Interviewer: The target is a bacterial toxin with this sequence: MNYRISNEAFNDLEKIWLYTFENWSLKQADHYFDLLINEIEYLSKNPESGKDYSKIRKGYCRSRVKSHFIFYKINLKDKEIEIIRILHQQMDISTRLDE

The starting nanobody, numbered sequentially along its chain, is: QVQLVETGGGLVQAGGSLRLSCATSGFIDNPFRTGWYRQAPGKERELVASILESGTTVYADSVKGRFTISRDNAKNTISLEMNSLKPDDTAVYYCNIREPSRSGERNWGQGTQVTVSS

Predicted starting complex, target first:
Amino acid sequence: MNYRISNEAFNDLEKIWLYTFENWSLKQADHYFDLLINEIEYLSKNPESGKDYSKIRKGYCRSRVKSHFIFYKINLKDKEIEIIRILHQQMDISTRLDE
Amino acid sequence: QVQLVETGGGLVQAGGSLRLSCATSGFIDNPFRTGWYRQAPGKERELVASILESGTTVYADSVKGRFTISRDNAKNTISLEMNSLKPDDTAVYYCNIREPSRSGERNWGQGTQVTVSS
């Protein structure tokens, strides 16, 4: 399948990159960005590999990369996944998904 | 595949100014981060300045207040305005784009030489 990154998930990626750059290094920030992108691309080819999150938020799936969850929806009609948010595991997930 | 072409380098006296330009060819769907790097002989390539998709900029401490990165989305160009140049700024300058795609290995171009004489 193809994938699309929502505006909100792009903002999440920027915040993660900036935080990692400021607290560790450019090398670590780029590496972590690549890990997140690698998982997104894997999910586009294996959309069922994430965990079903529908009991908490209808239509949502999630996958984990280190300390972050990638939240996505599968659009079978368009044969694509949409990356909705990328949130740290310690965040208030319910509140952040409503934003 | 996107190709990157750097221009605007040259020889300049300390205290002078240069404006570097990076033209992109090919399609860039959703760039995440674009920026300028430099490499002096015998040294590792280092980040000089970056601009994120949101427009947020970051600079190396050594160039803050002297260099300004800017982006023109209509022309797919990224510029680096360099003022108050120092001999330590002498390097080959490269531009680079990070997108959320893994397809293909990104190649560094030839870059543009900046030489600052004292």
């Amino acid at each position: 399948m193809n994938y699309r990154i929502s505006n909100e998930a792009f903002n999440d990626l920027e915040k993660i990159w900036l935080y990692t750059f400021e607290n560790w290094s450019l090398k670590q920030a780029d590496h972590y960005f690549d890990l997140l992108i690698n998982e997104i691309e894997y999910l586009s080819k294996n959309p069922e590999s994430g965990k079903d999150y529908s009991k908490i938020r209808k239509g949502y799936c999630r996958s984990r990369v280190k300390s972050h969850f990638i939240f996505y929806k599968i659009n079978l009609k368009d044969k694509e996944i949409e990356i909705i948010r990328i949130l740290h595991q310690q965040m208030d997930i319910s509140t952040r998904l409503d934003e | 595949q996107v190709q990157l072409v750097e221009t605007g380098g040259g020889l300049v006296q300390a205290g002078g100014s240069l404006r570097l330009s990076c033209a992109t060819s090919g399609f860039i769907d959703n760039p995440f981060r674009t920026g300028w790097y430099r490499q002096a002989p015998g040294k590792e390539r280092e980040l000089v300045a970056s601009i994120l998709e949101s427009g947020t900029t970051v600079y190396a401490d050594s160039v803050k207040g002297r260099f300004t990165i800017s982006r023109d989305n209509a022309k797919n160009t990224i510029s680096l305005e360099m003022n108050s140049l120092k001999p330590d700024d002498t390097a080959v300058y490269y531009c680079n784009i990070r997108e959320p795609s893994r397809s293909g290995e990104r190649n560094w171009g030839q870059g543009t030489q900046v030489t600052v004489s004292s």

Designer: All structures and binding effects here are computed predictions, not measurements.

Interviewer: Is F32L, in the nanobody's CDR1, a gain-of-affinity edit?

Designer: No, predicted affinity falls sharply. F32 nestles among the target's helical residues F10, L13, E14, W17 and F33. With leucine, no reliable complex emerges, suggesting that greasiness alone cannot replace the broad ring.

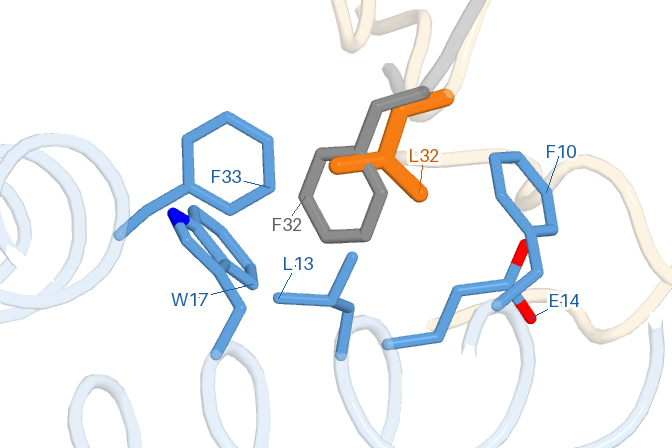
F32L beside target F10, L13, W17 and F33, with the old side chain gray, the new orange and target residues blue. Throughout, dashed lines are the polar contacts of just the one model drawn; the discussion ignores those that don't recur across predictions.

Interviewer: In which direction does F32I push binding?

Designer: Steeply downward, in the prediction, again without a dependable pose. Isoleucine branches near the backbone and probably fills this aromatic patch poorly.

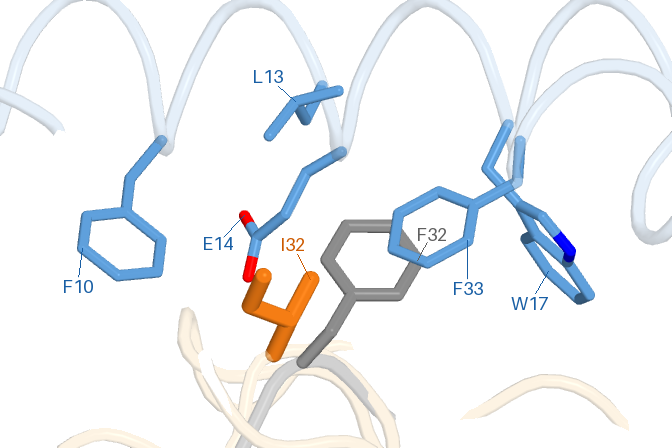
F32I with target F10, L13, W17 and F33.

Interviewer: Is binding preserved, improved or reduced following F32N?

Designer: Greatly reduced, as modelled, and the placement is uncertain. A small polar amide offers little to these mostly hydrophobic neighbours. The working design keeps F32.

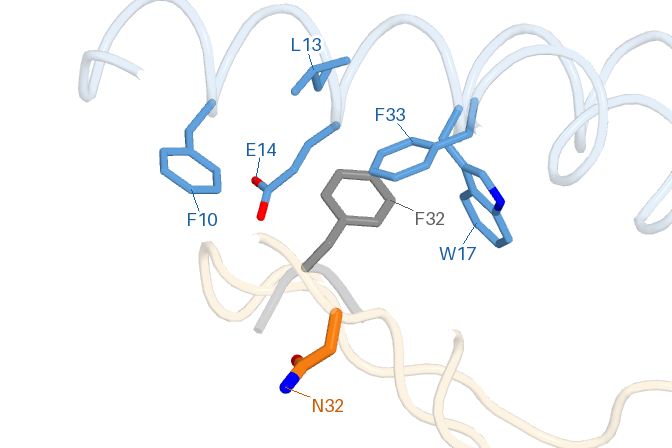
F32N with target F10, L13, W17 and F33.

Interviewer: Choose a label for N30L in CDR1: beneficial, detrimental or neutral.

Designer: Neutral, by prediction. Asparagine and leucine both rest against target F10, so the extra hydrophobicity seems to add little. N30 stays.

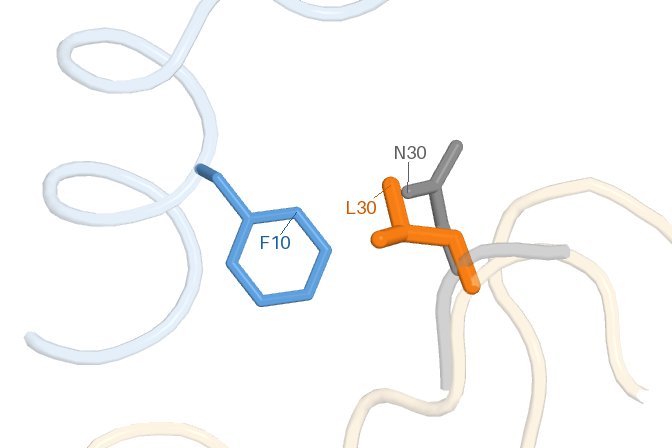
N30L with target F10.

Interviewer: After R98A in CDR3, does binding go down?

Designer: Yes, it is predicted to drop a long way. R98 lies against target D30 and forms a salt bridge with D34, while alanine holds no lasting contact. The nanobody's N30 also loses target F10, and its R102 loses a backbone hydrogen bond to E41. R98 may therefore steady the wider interface, and it is retained.

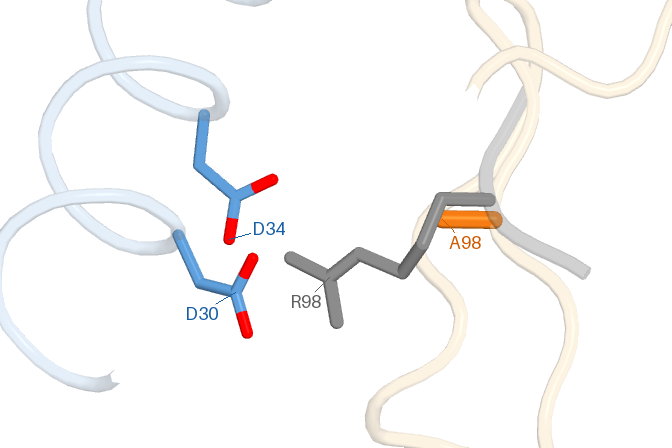
R98A with target D30 and D34.

Interviewer: Does R102P, also in CDR3, gain affinity?

Designer: Yes, computed affinity improves. Arginine touches target E41 and makes a backbone hydrogen bond to it. Proline gives up that bond but sits against both I37 and E41, while the nanobody's P100 loses target I5. The ring plausibly suits the hydrophobic I37 and stiffens the loop. R102P enters the working design.

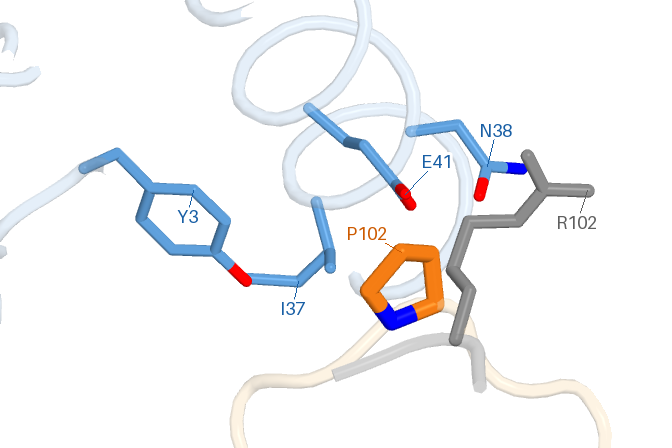
R102P with target Y3, I37, N38 and E41.

Interviewer: Which way does N30S+R33H, in CDR1, push binding?

Designer: Far downward, in the model. Serine lacks the contact asparagine can make with target F10. Histidine still meets target W17 but loses arginine's salt bridge to D30. The nanobody's R106 picks up D30, and its Y37 replaces L47 against target L26, evidently without compensating. Neither edit can be blamed alone, and neither is kept.

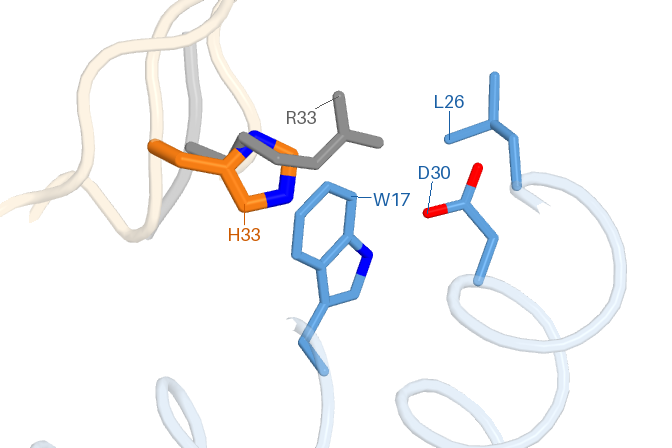
R33H with target W17, L26 and D30.

Interviewer: Does E53Y in CDR2 preserve, improve or reduce binding?

Designer: Predicted binding is preserved. Tyrosine keeps the contact with target F10 and the backbone hydrogen bond to E14, removes a negative charge near E14, and adds a hydrogen bond to N7. The nanobody's T56 also gains a bond to E14. These apparent advantages bring no clear benefit, so E53 remains.

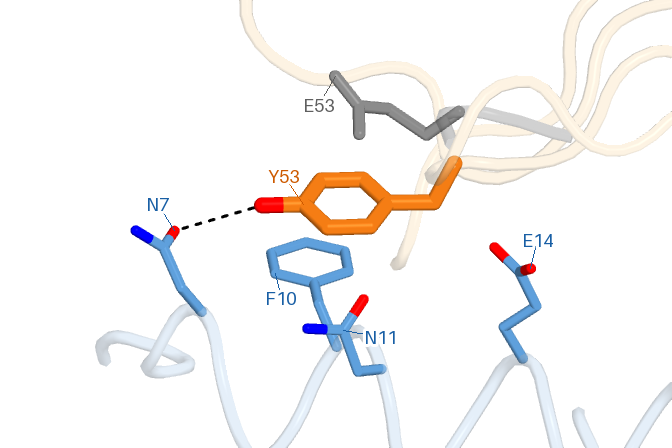
E53Y with target N7, F10, N11 and E14.

Interviewer: Is R33T beneficial, detrimental or neutral?

Designer: Strongly detrimental, by prediction. Arginine lies along target W17 and pairs its charge with D30, whereas threonine sustains neither contact. It is probably too short, besides being uncharged, and is set aside.

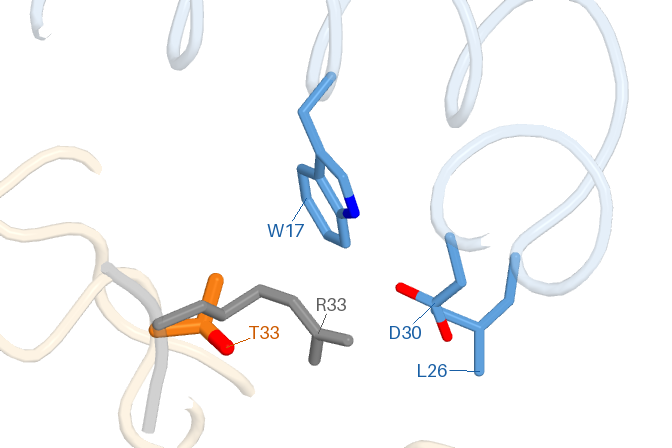
R33T with target W17, L26 and D30.

Interviewer: With L52F+S54G in CDR2, does binding fall?

Designer: No, it stays about level in the model. Phenylalanine covers target E14, W17 and L18, just as leucine does. Glycine loses serine's hydrogen bonds to E14, though the nanobody's T56 gains one. Its E53 also lets go of F10 and E14, and its R98 loses a salt bridge to D30. The loop seems adaptable, although the edits could offset each other. The working design is unchanged.

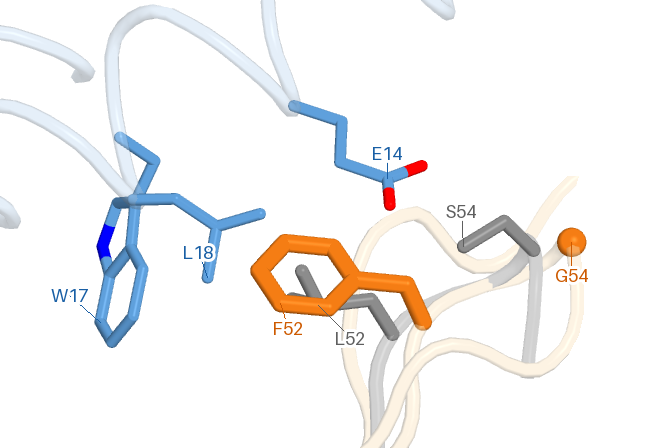
L52F+S54G with target E14, W17 and L18.

Interviewer: Is R33P a gain-of-affinity edit?

Designer: No, predicted affinity is much lower, with no trustworthy pose. Proline cannot reproduce arginine's reach along target W17 to D30, and it may distort CDR1. R33 stays.

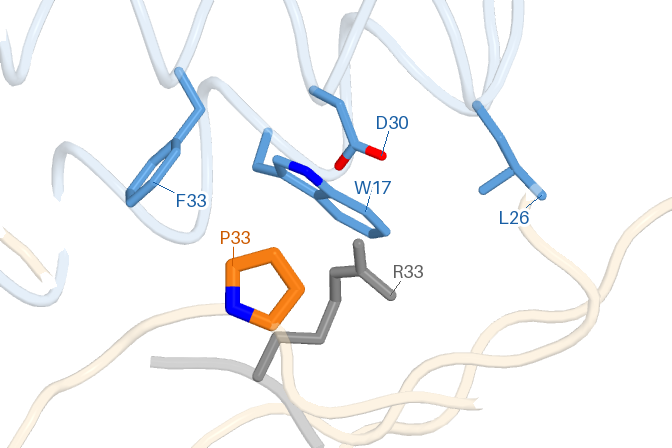
R33P with target W17, L26, D30 and F33.

Interviewer: Where does S101R, in CDR3, push binding?

Designer: Upward, as computed. Both serine and arginine only graze target Y3 and I37, so the contacts do not explain the gain. Added positive charge might suit the acidic residues on this face, but that is conjecture. S101R joins the working design.

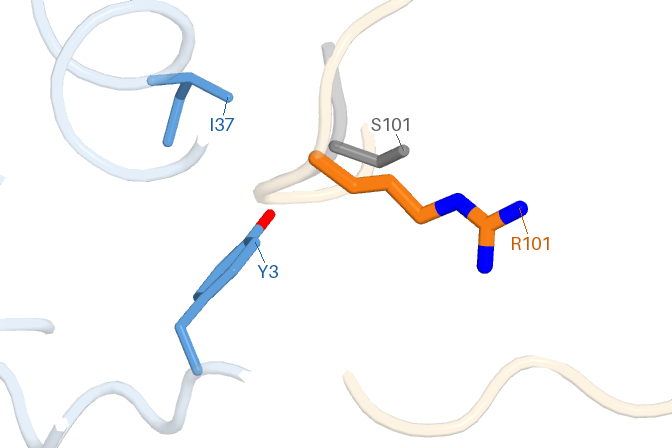
S101R with target Y3 and I37.

Interviewer: Is binding preserved, improved or reduced following R33K+L52R?

Designer: Heavily reduced, in the prediction, and no convincing complex forms. Lysine keeps the charge that R33 offers target D30 but lacks its flat guanidinium group. Arginine at 52 puts a charge where leucine meets target E14, W17 and L18, a largely hydrophobic spot. Either could be responsible, and both are dropped.

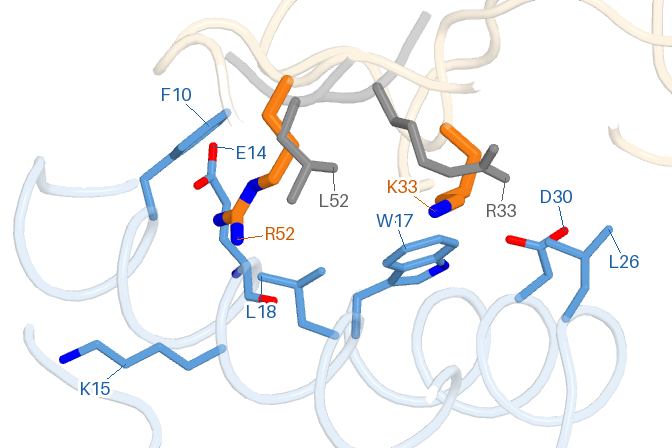
R33K+L52R laid onto the earlier design's pose, with target E14, W17, L18 and D30.

Interviewer: Which label fits E99R+P100A in CDR3: beneficial, detrimental or neutral?

Designer: Beneficial, by prediction. Position 99 only brushes target F33 either way, and alanine keeps proline's backbone hydrogen bond to Y3 and its contact with F10. The change appears next door, where the nanobody's R101 now leans on target Y3, in a strand, and hydrogen bonds to it. A freer backbone or a more positive loop could be the cause, but the edits are not separated. Both go into the working design.

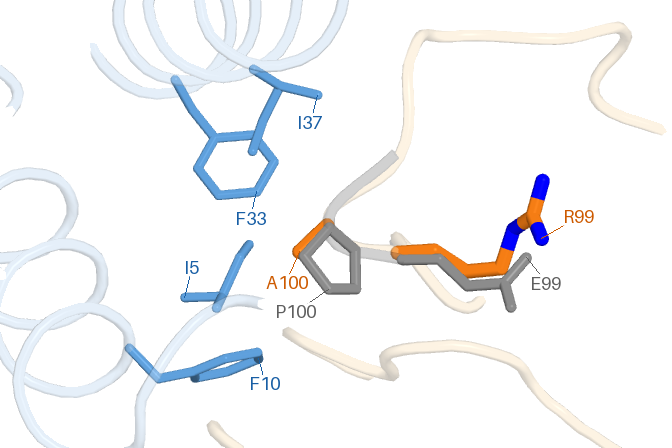
E99R+P100A with target I5, F10, F33 and I37.

Interviewer: On this working design, does E53Y send binding down?

Designer: No, modelled binding stays about level. Tyrosine again keeps target F10 and the backbone bond to E14 and adds a bond to N7, now touching N11 too. The nanobody's T56 gains E14 and its N30 gains F10, while its F32 loses F10. More contacts need not mean a better design, and E53 stays.

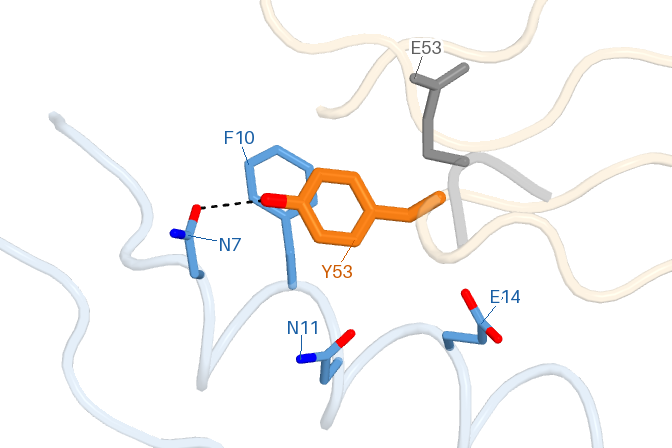
E53Y with target N7, F10, N11 and E14.

Interviewer: Does F32M gain affinity?

Designer: No, predicted affinity drops greatly. Methionine still reaches target F10, E14, W17 and F33, but misses L13. A flexible chain apparently cannot fill the site as the rigid ring does, so F32 remains.

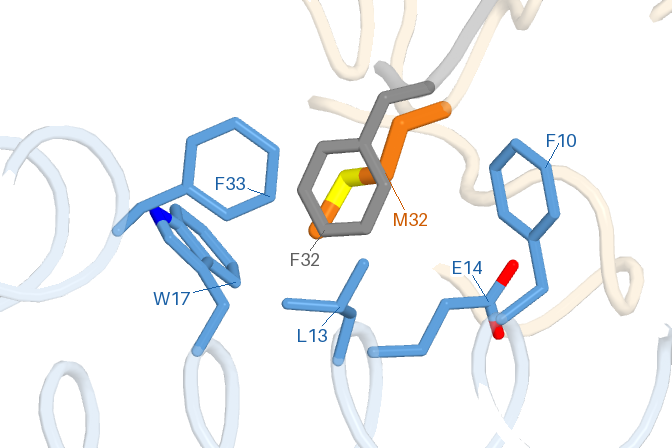
F32M with target F10, L13, W17 and F33.

Interviewer: In which direction does R99I+R101L push binding?

Designer: Downward, in the model. Isoleucine, like arginine, scarcely meets target F33. Leucine at 101 keeps the contact with target Y3 but cannot make the hydrogen bond. That loss or the removal of two positive charges may matter, though the edits' shares are unknown. Neither is kept.

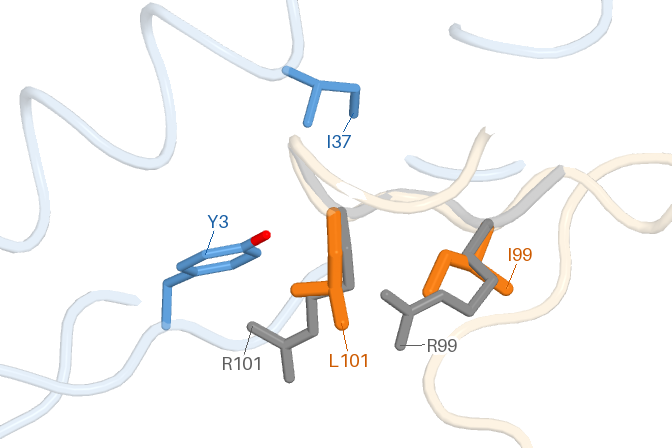
R99I+R101L with target Y3 and I37.

Interviewer: Which design is best overall?

Designer: The one carrying E99R+P100A+S101R+R102P, all in CDR3. It is predicted to bind far better than the start, with a confidently modelled interface.

Its sequence is: QVQLVETGGGLVQAGGSLRLSCATSGFIDNPFRTGWYRQAPGKERELVASILESGTTVYADSVKGRFTISRDNAKNTISLEMNSLKPDDTAVYYCNIRRARPSGERNWGQGTQVTVSS

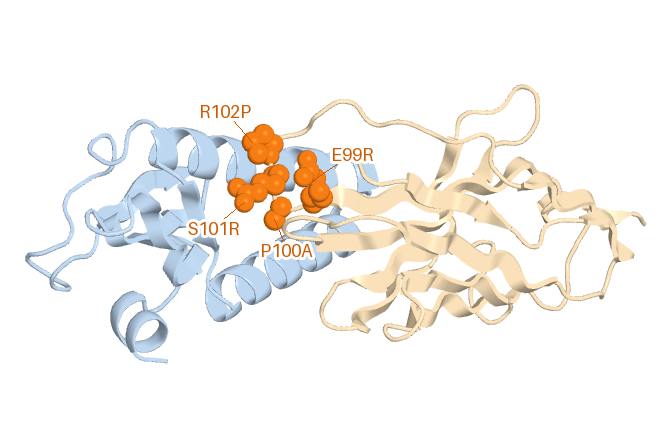
The whole final complex, target pale blue and nanobody pale orange, with side chains that differ from the start as orange spheres.

Interviewer: What does this target want from a binder?

Designer: The predictions favor phenylalanine at nanobody position 32, among target F10, L13, W17 and F33. They favor arginines at 33 and 98, the first spanning target W17 and D30, the second pairing with D30 and D34. Hydrophobic nanobody residues L47, L52 and V58 cover the target's W17, L18, F21 and L26, while the CDR2 backbone and S54 hydrogen bond to E14.

In CDR3, the preferred combination has arginine at 99, alanine at 100 bonding through its backbone to target Y3, arginine at 101 also engaging Y3, and proline at 102 against I37 and E41. Position 53 and parts of the surrounding loop tolerate change without a predicted gain. The predictions argue against aliphatic or small polar replacements for F32, shortening R33 or R98, and exchanging the arginines at 99 and 101 together for hydrophobic residues.